An arginine juts from a helix at the heart of this binding site, with more positive charge beside it and a patch of tyrosines a little farther along. It belongs to our target, a PadR N-terminal domain-containing transcription regulator from Amycolatopsis. The structures and binding effects described here all come from computation, not measurement.

The target sequence: MEISQLLKGVLDLAVLAVLREDDGYGYDVLRRLRQAGLDEVGDASVYGTLRRLYKGGLLTSYVVPSEEGPHRKYYSMNELGRRRLAESGNTWRTFAKTMDNLLGEAS

The starting minibinder, 87 residues long: MEELEKYLKLLEEWFREFIRKVAGEINPKIYRDAREFFEEAKEDLREFFRKNGDKPSEEAAREYLEDLKEDLRFFVEFAIYRARKAQ

A model of the two together, with the target as the first chain:
Amino acid sequence: MEISQLLKGVLDLAVLAVLREDDGYGYDVLRRLRQAGLDEVGDASVYGTLRRLYKGGLLTSYVVPSEEGPHRKYYSMNELGRRRLAESGNTWRTFAKTMDNLLGEAS
Amino acid sequence: MEELEKYLKLLEEWFREFIRKVAGEINPKIYRDAREFFEEAKEDLREFFRKNGDKPSEEAAREYLEDLKEDLRFFVEFAIYRARKAQ
Repeated sequence: MEISQLLKGVLDLAVLAVLREDDGYGYDVLRRLRQAGLDEVGDASVYGTLRRLYKGGLLTSYVVPSEEGPHRKYYSMNELGRRRLAESGNTWRTFAKTMDNLLGEAS
Repeated sequence: MEELEKYLKLLEEWFREFIRKVAGEINPKIYRDAREFFEEAKEDLREFFRKNGDKPSEEAAREYLEDLKEDLRFFVEFAIYRARKAQ
């Protein structure tokens, strides 16, 4: 199983987790995901995920003019997004515990 | 002819023209990433139609298409900017 296949199942959760800390635009979110250790995440996947979450009503957006470079579209997690993060986070923690037990993880 | 196919064709024609306009500013990686996002945008459009019984109003469909184009522009324009700064 490739890491990219695992990421498809959890990328929404990871993006919401990044946005919980601070609003971000597409590349900023990508950078923060990679800094957290998700080096294999692709540019298009992150932008597509942000758009999907936005269209799903979990995010709001705003455009910020830039003194250097193009305008940036920032995303912000709204109340529904925060609820989804909490629920999906609990689901993930339960799943991860189950897998650790099945694999014999010593923790 | 199906309404979805009309809008998919409009998006494809727009994307082809957009890439042509910026061809001198993009590298192979930017092109590959843009194509990837474009394929996701097509699926996004299909899902939009599906959620609207395949018959969204013309106004809603046009607005949705313009929103997709805007996100593609944000993606590519920032990638070009980053590539320039790296030089």

That arginine is Arg51. In the starting model, the binder surrounds it with Asp44 from its second helix and Asp67, Leu68 and Asp71 from its third. Nearby, binder Phe37 and Phe75 lean on target Tyr47, while binder Phe78 nestles among target Tyr25, Tyr27, Pro70 and Arg72. Each step mutates the best design so far, which I call the reference, and is judged against it.

Step 1 sets F74Y/Y81N against the starting design, and predicted binding favors the start by a wide margin. In the reference, binder Phe74 touches target Val63, His71 and Lys73, and binder Tyr81 lies along the target's Glu68–Pro70 loop, hydrogen bonding to its backbone. The variant cannot be placed reliably. Asparagine may be too short to cover that loop, but the added hydroxyl at 74 could also be responsible.

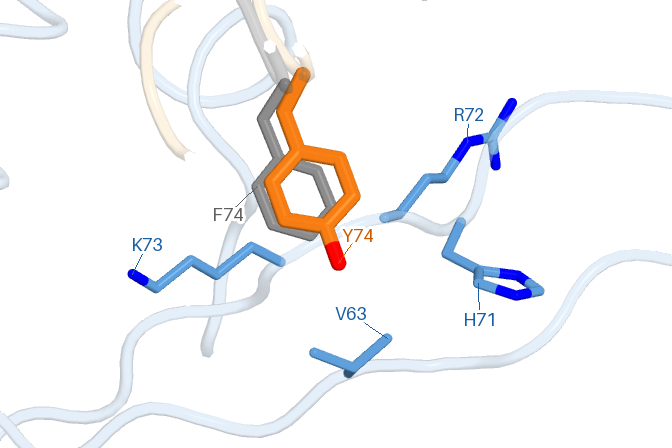
F74Y beside target Val63, His71 and Lys73, with the old side chain in gray, the new one in orange and target residues in blue. Throughout, dashed lines are the polar contacts of just the one model drawn; the description keeps to bonds found in a majority of the models.

Step 2 is L68F/R82W, which I read as a loss for predicted binding. Binder position 68 still touches target Arg51, and 82 still rests on target Tyr27. However, binder Asp44 and Asp67 lose their salt bridges to Arg51. Perhaps the larger phenylalanine nudges the arginine away from its partners, though the tryptophan may contribute too.

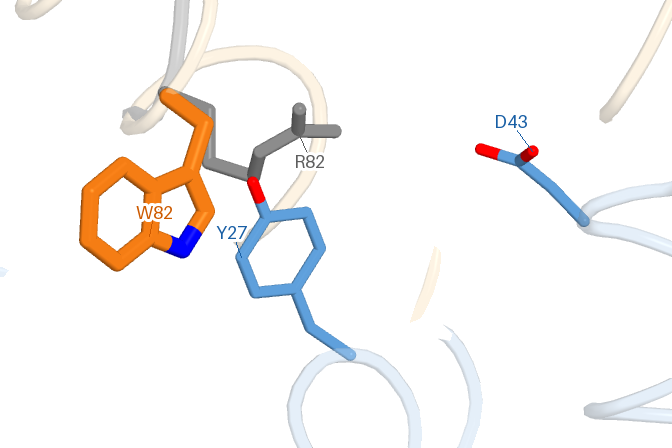
R82W with target Tyr27 and Asp43.

Step 3, D44A/D67Y, is likely a major setback for modelled binding. Both binder aspartates pair with target Arg51 in the reference, and Asp67 also reaches target Lys55. No trustworthy arrangement emerges for the variant, so I can only infer that removing negative charge opposite this basic patch is costly.

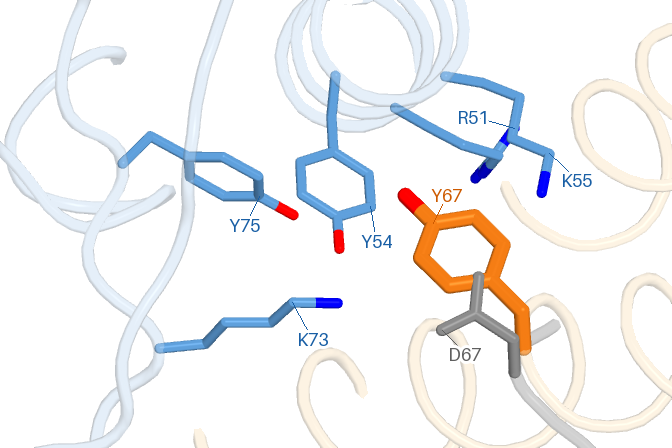
D67Y among target Arg51, Tyr54, Lys55 and Lys73.

For step 4, F37Y/F74M, the predicted change in binding is an increase. Binder Tyr37 keeps the old ring's contacts with target Tyr47 and Gly48 and adds Ala44. Alanine and glycine leave a low spot on a helix, a natural place for a ring to lie. Binder Met74 retains target Lys73 but lets go of Val63 and His71. Either mutation could supply the gain, and both enter the new reference.

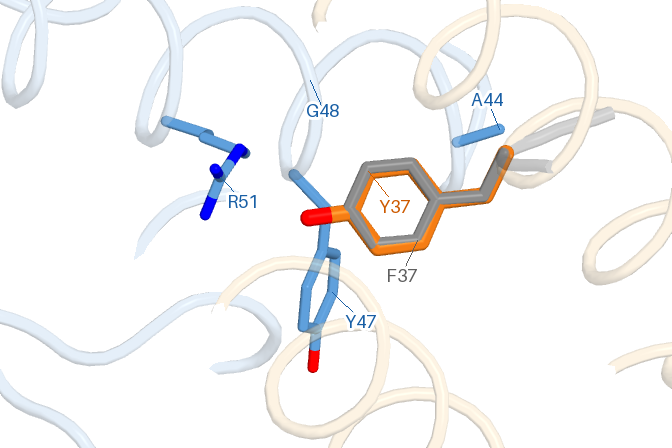
F37Y next to target Ala44, Tyr47 and Gly48.

If the binder acquires Y37F/E40A in step 5, the complex is expected to be less stable. Back as phenylalanine, binder residue 37 touches only target Tyr47. Binder Glu40 grazes target Ala44, Ser45, Gly48 and Arg52, whereas alanine makes no lasting contact. This fits a useful role for the tyrosine hydroxyl, although the missing acid could matter as much.

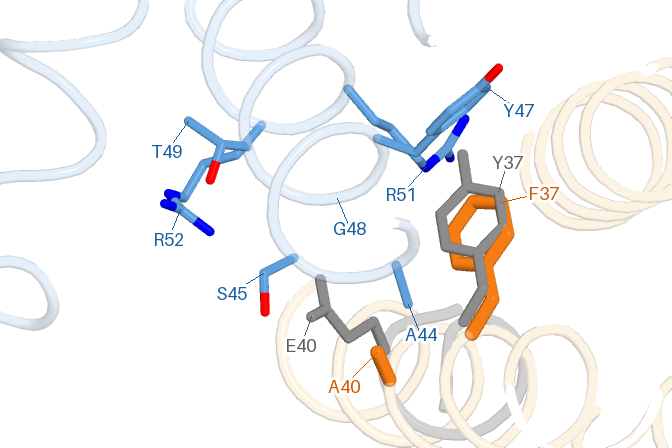
Y37F and E40A facing target Ala44, Tyr47, Gly48 and Arg52.

Step 6 pits Y37Q/R82I against the reference, and the computed advantage goes heavily to the reference. There, binder Tyr37 covers the surface around target Gly48, and binder Arg82 both rests on and hydrogen bonds to target Tyr27. Glutamine lacks the ring, and isoleucine's side chain cannot make that bond. Both are plausible costs, but the variant's placement is too uncertain to check.

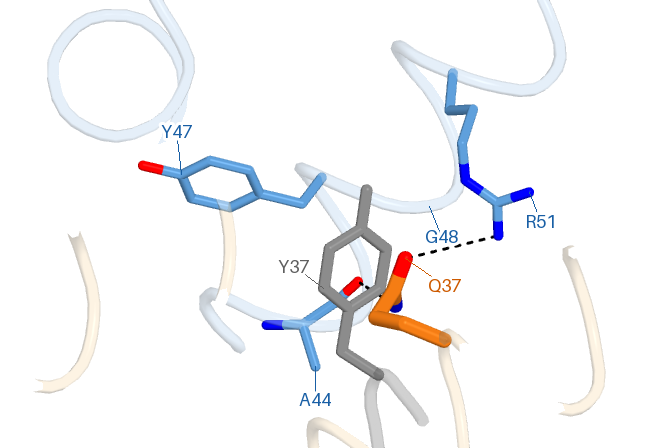
Y37Q with target Ala44, Tyr47, Gly48 and Arg51.

As I see it, step 7, L68Q/D71L, is a large loss for predicted binding. Binder Gln68 stays against target Arg51 and adds a hydrogen bond. Binder Leu71 touches target Arg51 and Lys73 but cannot replace the aspartate's salt bridges, and binder Asp67 loses its bridge to Arg51 as well. Neutral contacts seem a poor substitute for charge pairing here.

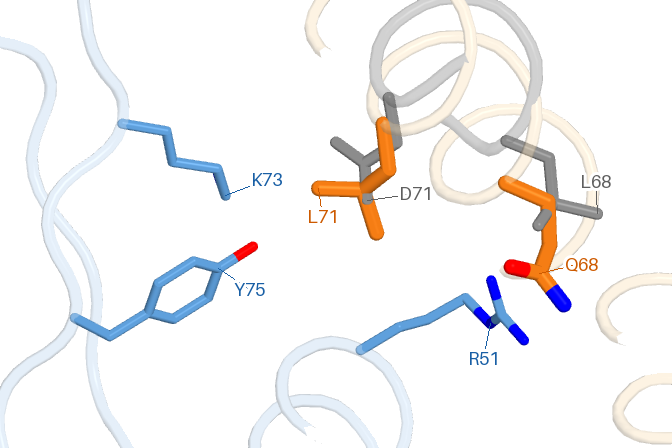
L68Q and D71L near target Arg51, Lys73 and Tyr75.

Step 8, Y64E/F78V, is likely a setback, going by the prediction. Binder residue 64 trades its packing against target Lys55 for salt bridges to Arg51 and Lys55, while binder Asp67 loses its own bridge to Arg51. Binder Val78 reaches only target Pro70, giving up Tyr25, Tyr27 and Arg72. I suspect the reshuffled charges cannot repay the loss of the ring.

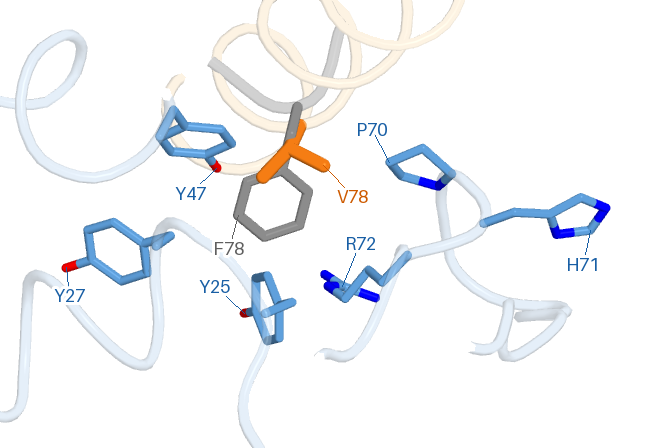
F78V among target Tyr25, Tyr27, Pro70 and Arg72.

For step 9, E36L/A41L, computed binding goes up. Binder residue 36 only skims target Ala44, before and after. Binder Leu41 just reaches target Arg51, where alanine had no steady contact, and binder Glu40 settles against target Gly48. These small shifts do not really explain the gain. Both leucines carry forward into the new reference.

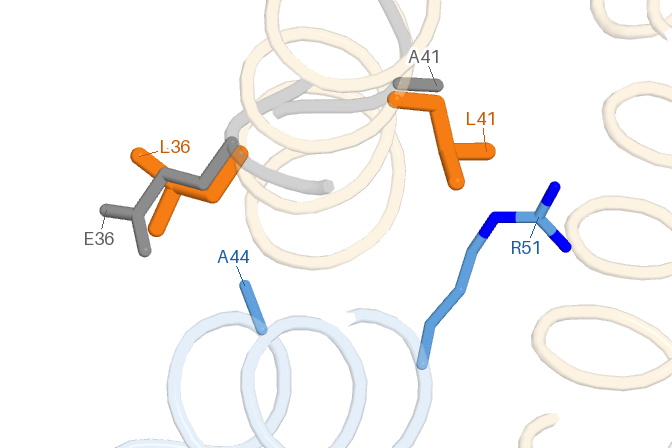
E36L and A41L with target Ala44 and Arg51.

Give the binder K55P/M74I in step 10, and the complex is predicted to be about as stable as before. This Lys55 is the binder's own, in a loop, and neither it nor the proline engages the target. Binder Ile74 rests on target Lys73 as methionine does, suggesting that either hydrophobic side chain will serve. The reference stays unchanged.

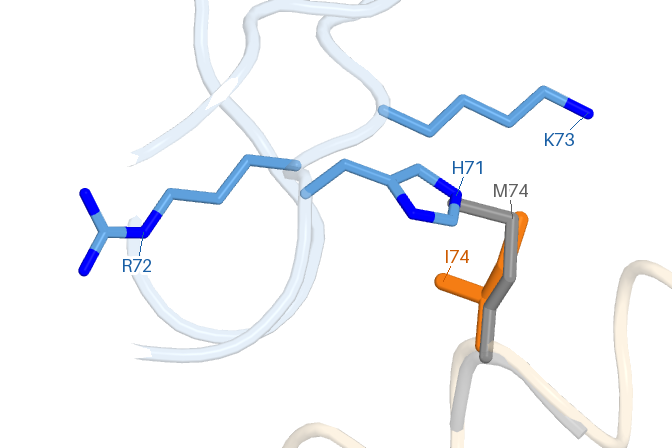
M74I beside target His71, Arg72 and Lys73.

Step 11 compares M74D/F78K with the reference, which comes out far ahead in predicted binding. Binder Asp74 leaves target Lys73 and merely brushes His71. Binder Lys78 keeps target Pro70 and hydrogen bonds to the His71 backbone, but loses Tyr25, Tyr27 and Arg72. The bridge from binder Asp71 to target Lys73 also disappears. Despite its basic residues, this part of the target appears to prefer nonpolar partners.

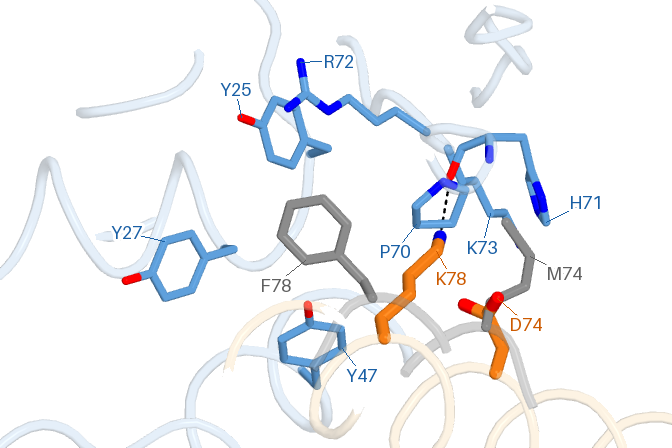
M74D and F78K with target Tyr25, Tyr27, Pro70, His71 and Lys73.

To my eye, step 12, L68Y/R82Y, is a steep loss for modelled binding. Binder Tyr68 hardly meets target Arg51, which leucine packs against. Binder Tyr82 remains on target Tyr27, but the hydrogen bond moves to target Tyr25. As in step 2, aromatics at both positions fare poorly, and their effects cannot be separated.

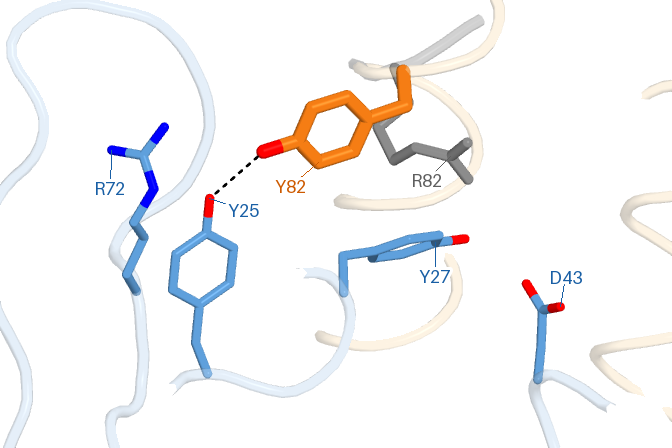
R82Y near target Tyr25, Tyr27, Asp43 and Arg72.

Step 13, D71Y/E77W, is likely a severe setback for computed binding. Binder Asp71 bridges target Arg51 and Lys73 in the reference, while binder Glu77 only grazes target Pro70. The variant yields no dependable model of the complex. Given step 7, losing Asp71 is my main suspect, though the bulky tryptophan is not cleared.

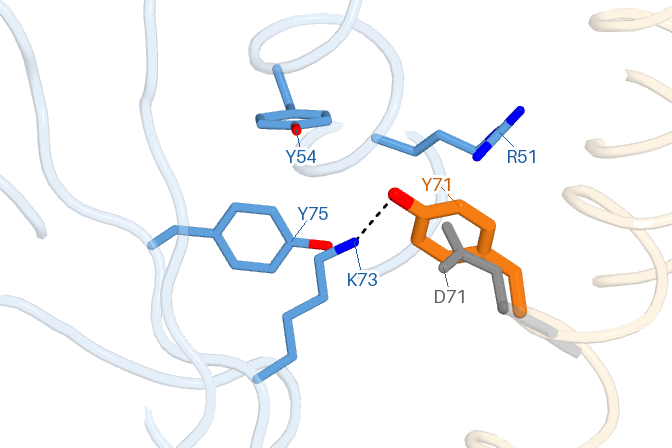
D71Y among target Arg51, Tyr54, Lys73 and Tyr75.

For step 14, D33S/L36E, the predicted change in binding is essentially none. Binder Asp33 sits close to the like charge of target Asp43, and serine replaces that pairing with a hydrogen bond. Binder residue 36 still skims target Ala44. The swap at 33 looks attractive, and the contacts do not explain why no gain follows. Neither mutation is kept.

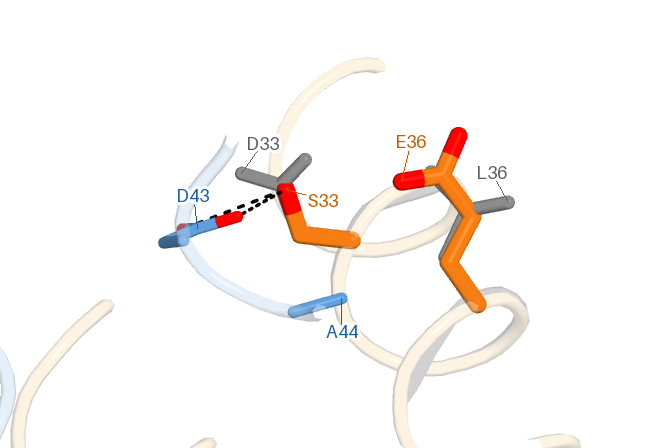
D33S and L36E opposite target Asp43 and Ala44.

With L36E/D54S in step 15, the complex is expected to remain about as stable. Binder Glu36 now packs against target Ala44, and binder loop position 54 makes no lasting contact either way. The reference stands. Restoring Glu36 has again cost nothing evident, which points indirectly to Leu41 as the useful half of step 9.

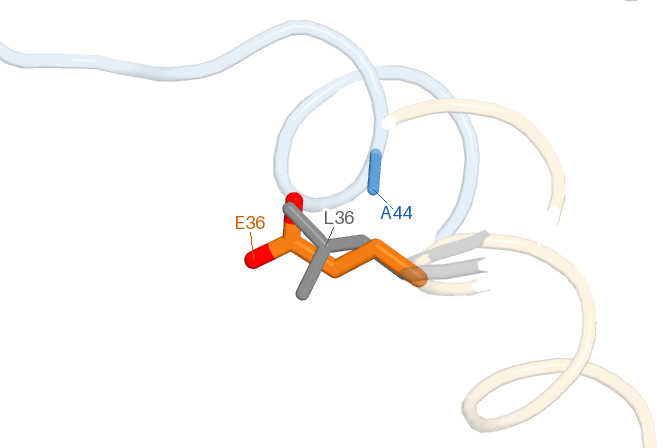
L36E beside target Ala44.

Step 16 matches Y37I/F78M against the reference, and predicted binding favors the reference. Binder Ile37 holds target Ala44 and Tyr47 but loses Gly48. Binder Met78 holds target Tyr25, Pro70 and Arg72 but loses Tyr27. Both replacements are hydrophobic, so the broad, flat shape of a ring probably matters in at least one of these places.

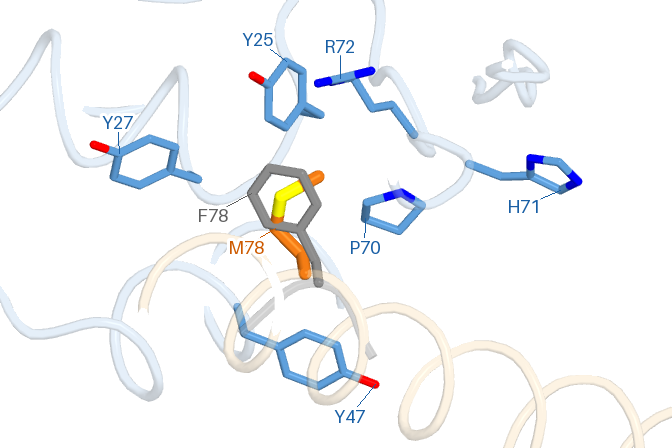
F78M with target Tyr25, Tyr27, Pro70 and Arg72.

My reading of step 17, K29Y/D67Y, is a large loss for predicted binding. Binder Tyr29 gives up the lysine's salt bridge to target Asp43 and finds no steady partner. Binder Tyr67 touches and hydrogen bonds to target Arg51, but the aspartate's bridges to Arg51 and Lys55 are gone, and binder Leu68 slips off the arginine. Lost charge pairing is again a plausible cause.

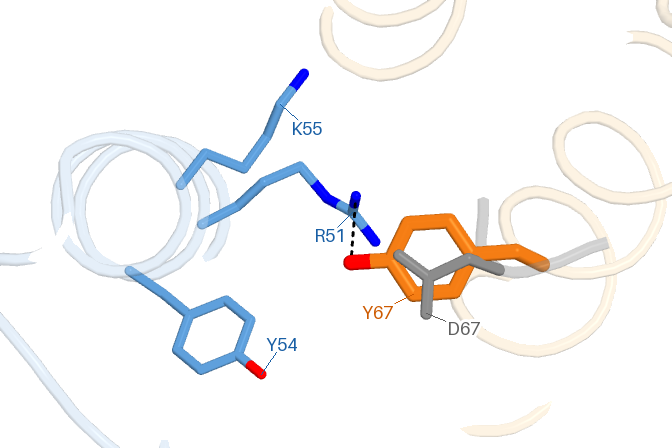
D67Y facing target Arg51, Tyr54 and Lys55.

The best design overall is the one from step 9. It carries E36L/F37Y/A41L/F74M, has a confidently modelled interface, and is predicted to bind far better than the start.

Its sequence: MEELEKYLKLLEEWFREFIRKVAGEINPKIYRDARLYFEELKEDLREFFRKNGDKPSEEAAREYLEDLKEDLRMFVEFAIYRARKAQ

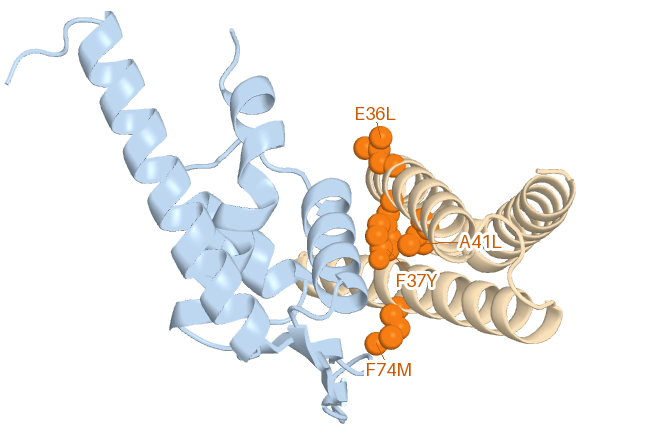
The final complex, with the target in pale blue, the binder in pale orange and side chains that differ from the start as orange spheres.

So what does this target want? The predictions favor acidic side chains around target Arg51: binder Asp44, Asp67 and Asp71, with Asp67 also serving target Lys55 and Asp71 serving target Lys73. Binder Leu68 and Tyr64 pack alongside them. Farther out, binder Glu40 pairs with target Arg52, and binder Lys29 with target Asp43.

They also favor rings on the neighboring surface: binder Tyr37 over target Ala44, Tyr47 and Gly48, binder Phe78 among the target's tyrosines and Pro70, and binder Tyr81 along the adjoining loop. Binder Phe75, never varied, rests on target Tyr47, and binder Arg82 holds target Tyr27. Methionine or isoleucine suits binder position 74, leucine appears helpful at 41, and 33 and 36 show some latitude.

The changes to avoid, by these predictions, are neutralizing the binder's central aspartates, removing its rings at 37 and 78, putting charges at 74 and 78, and placing aromatics at both 68 and 82. Because the mutations came in pairs, these broad patterns are firmer than the verdict on any single residue.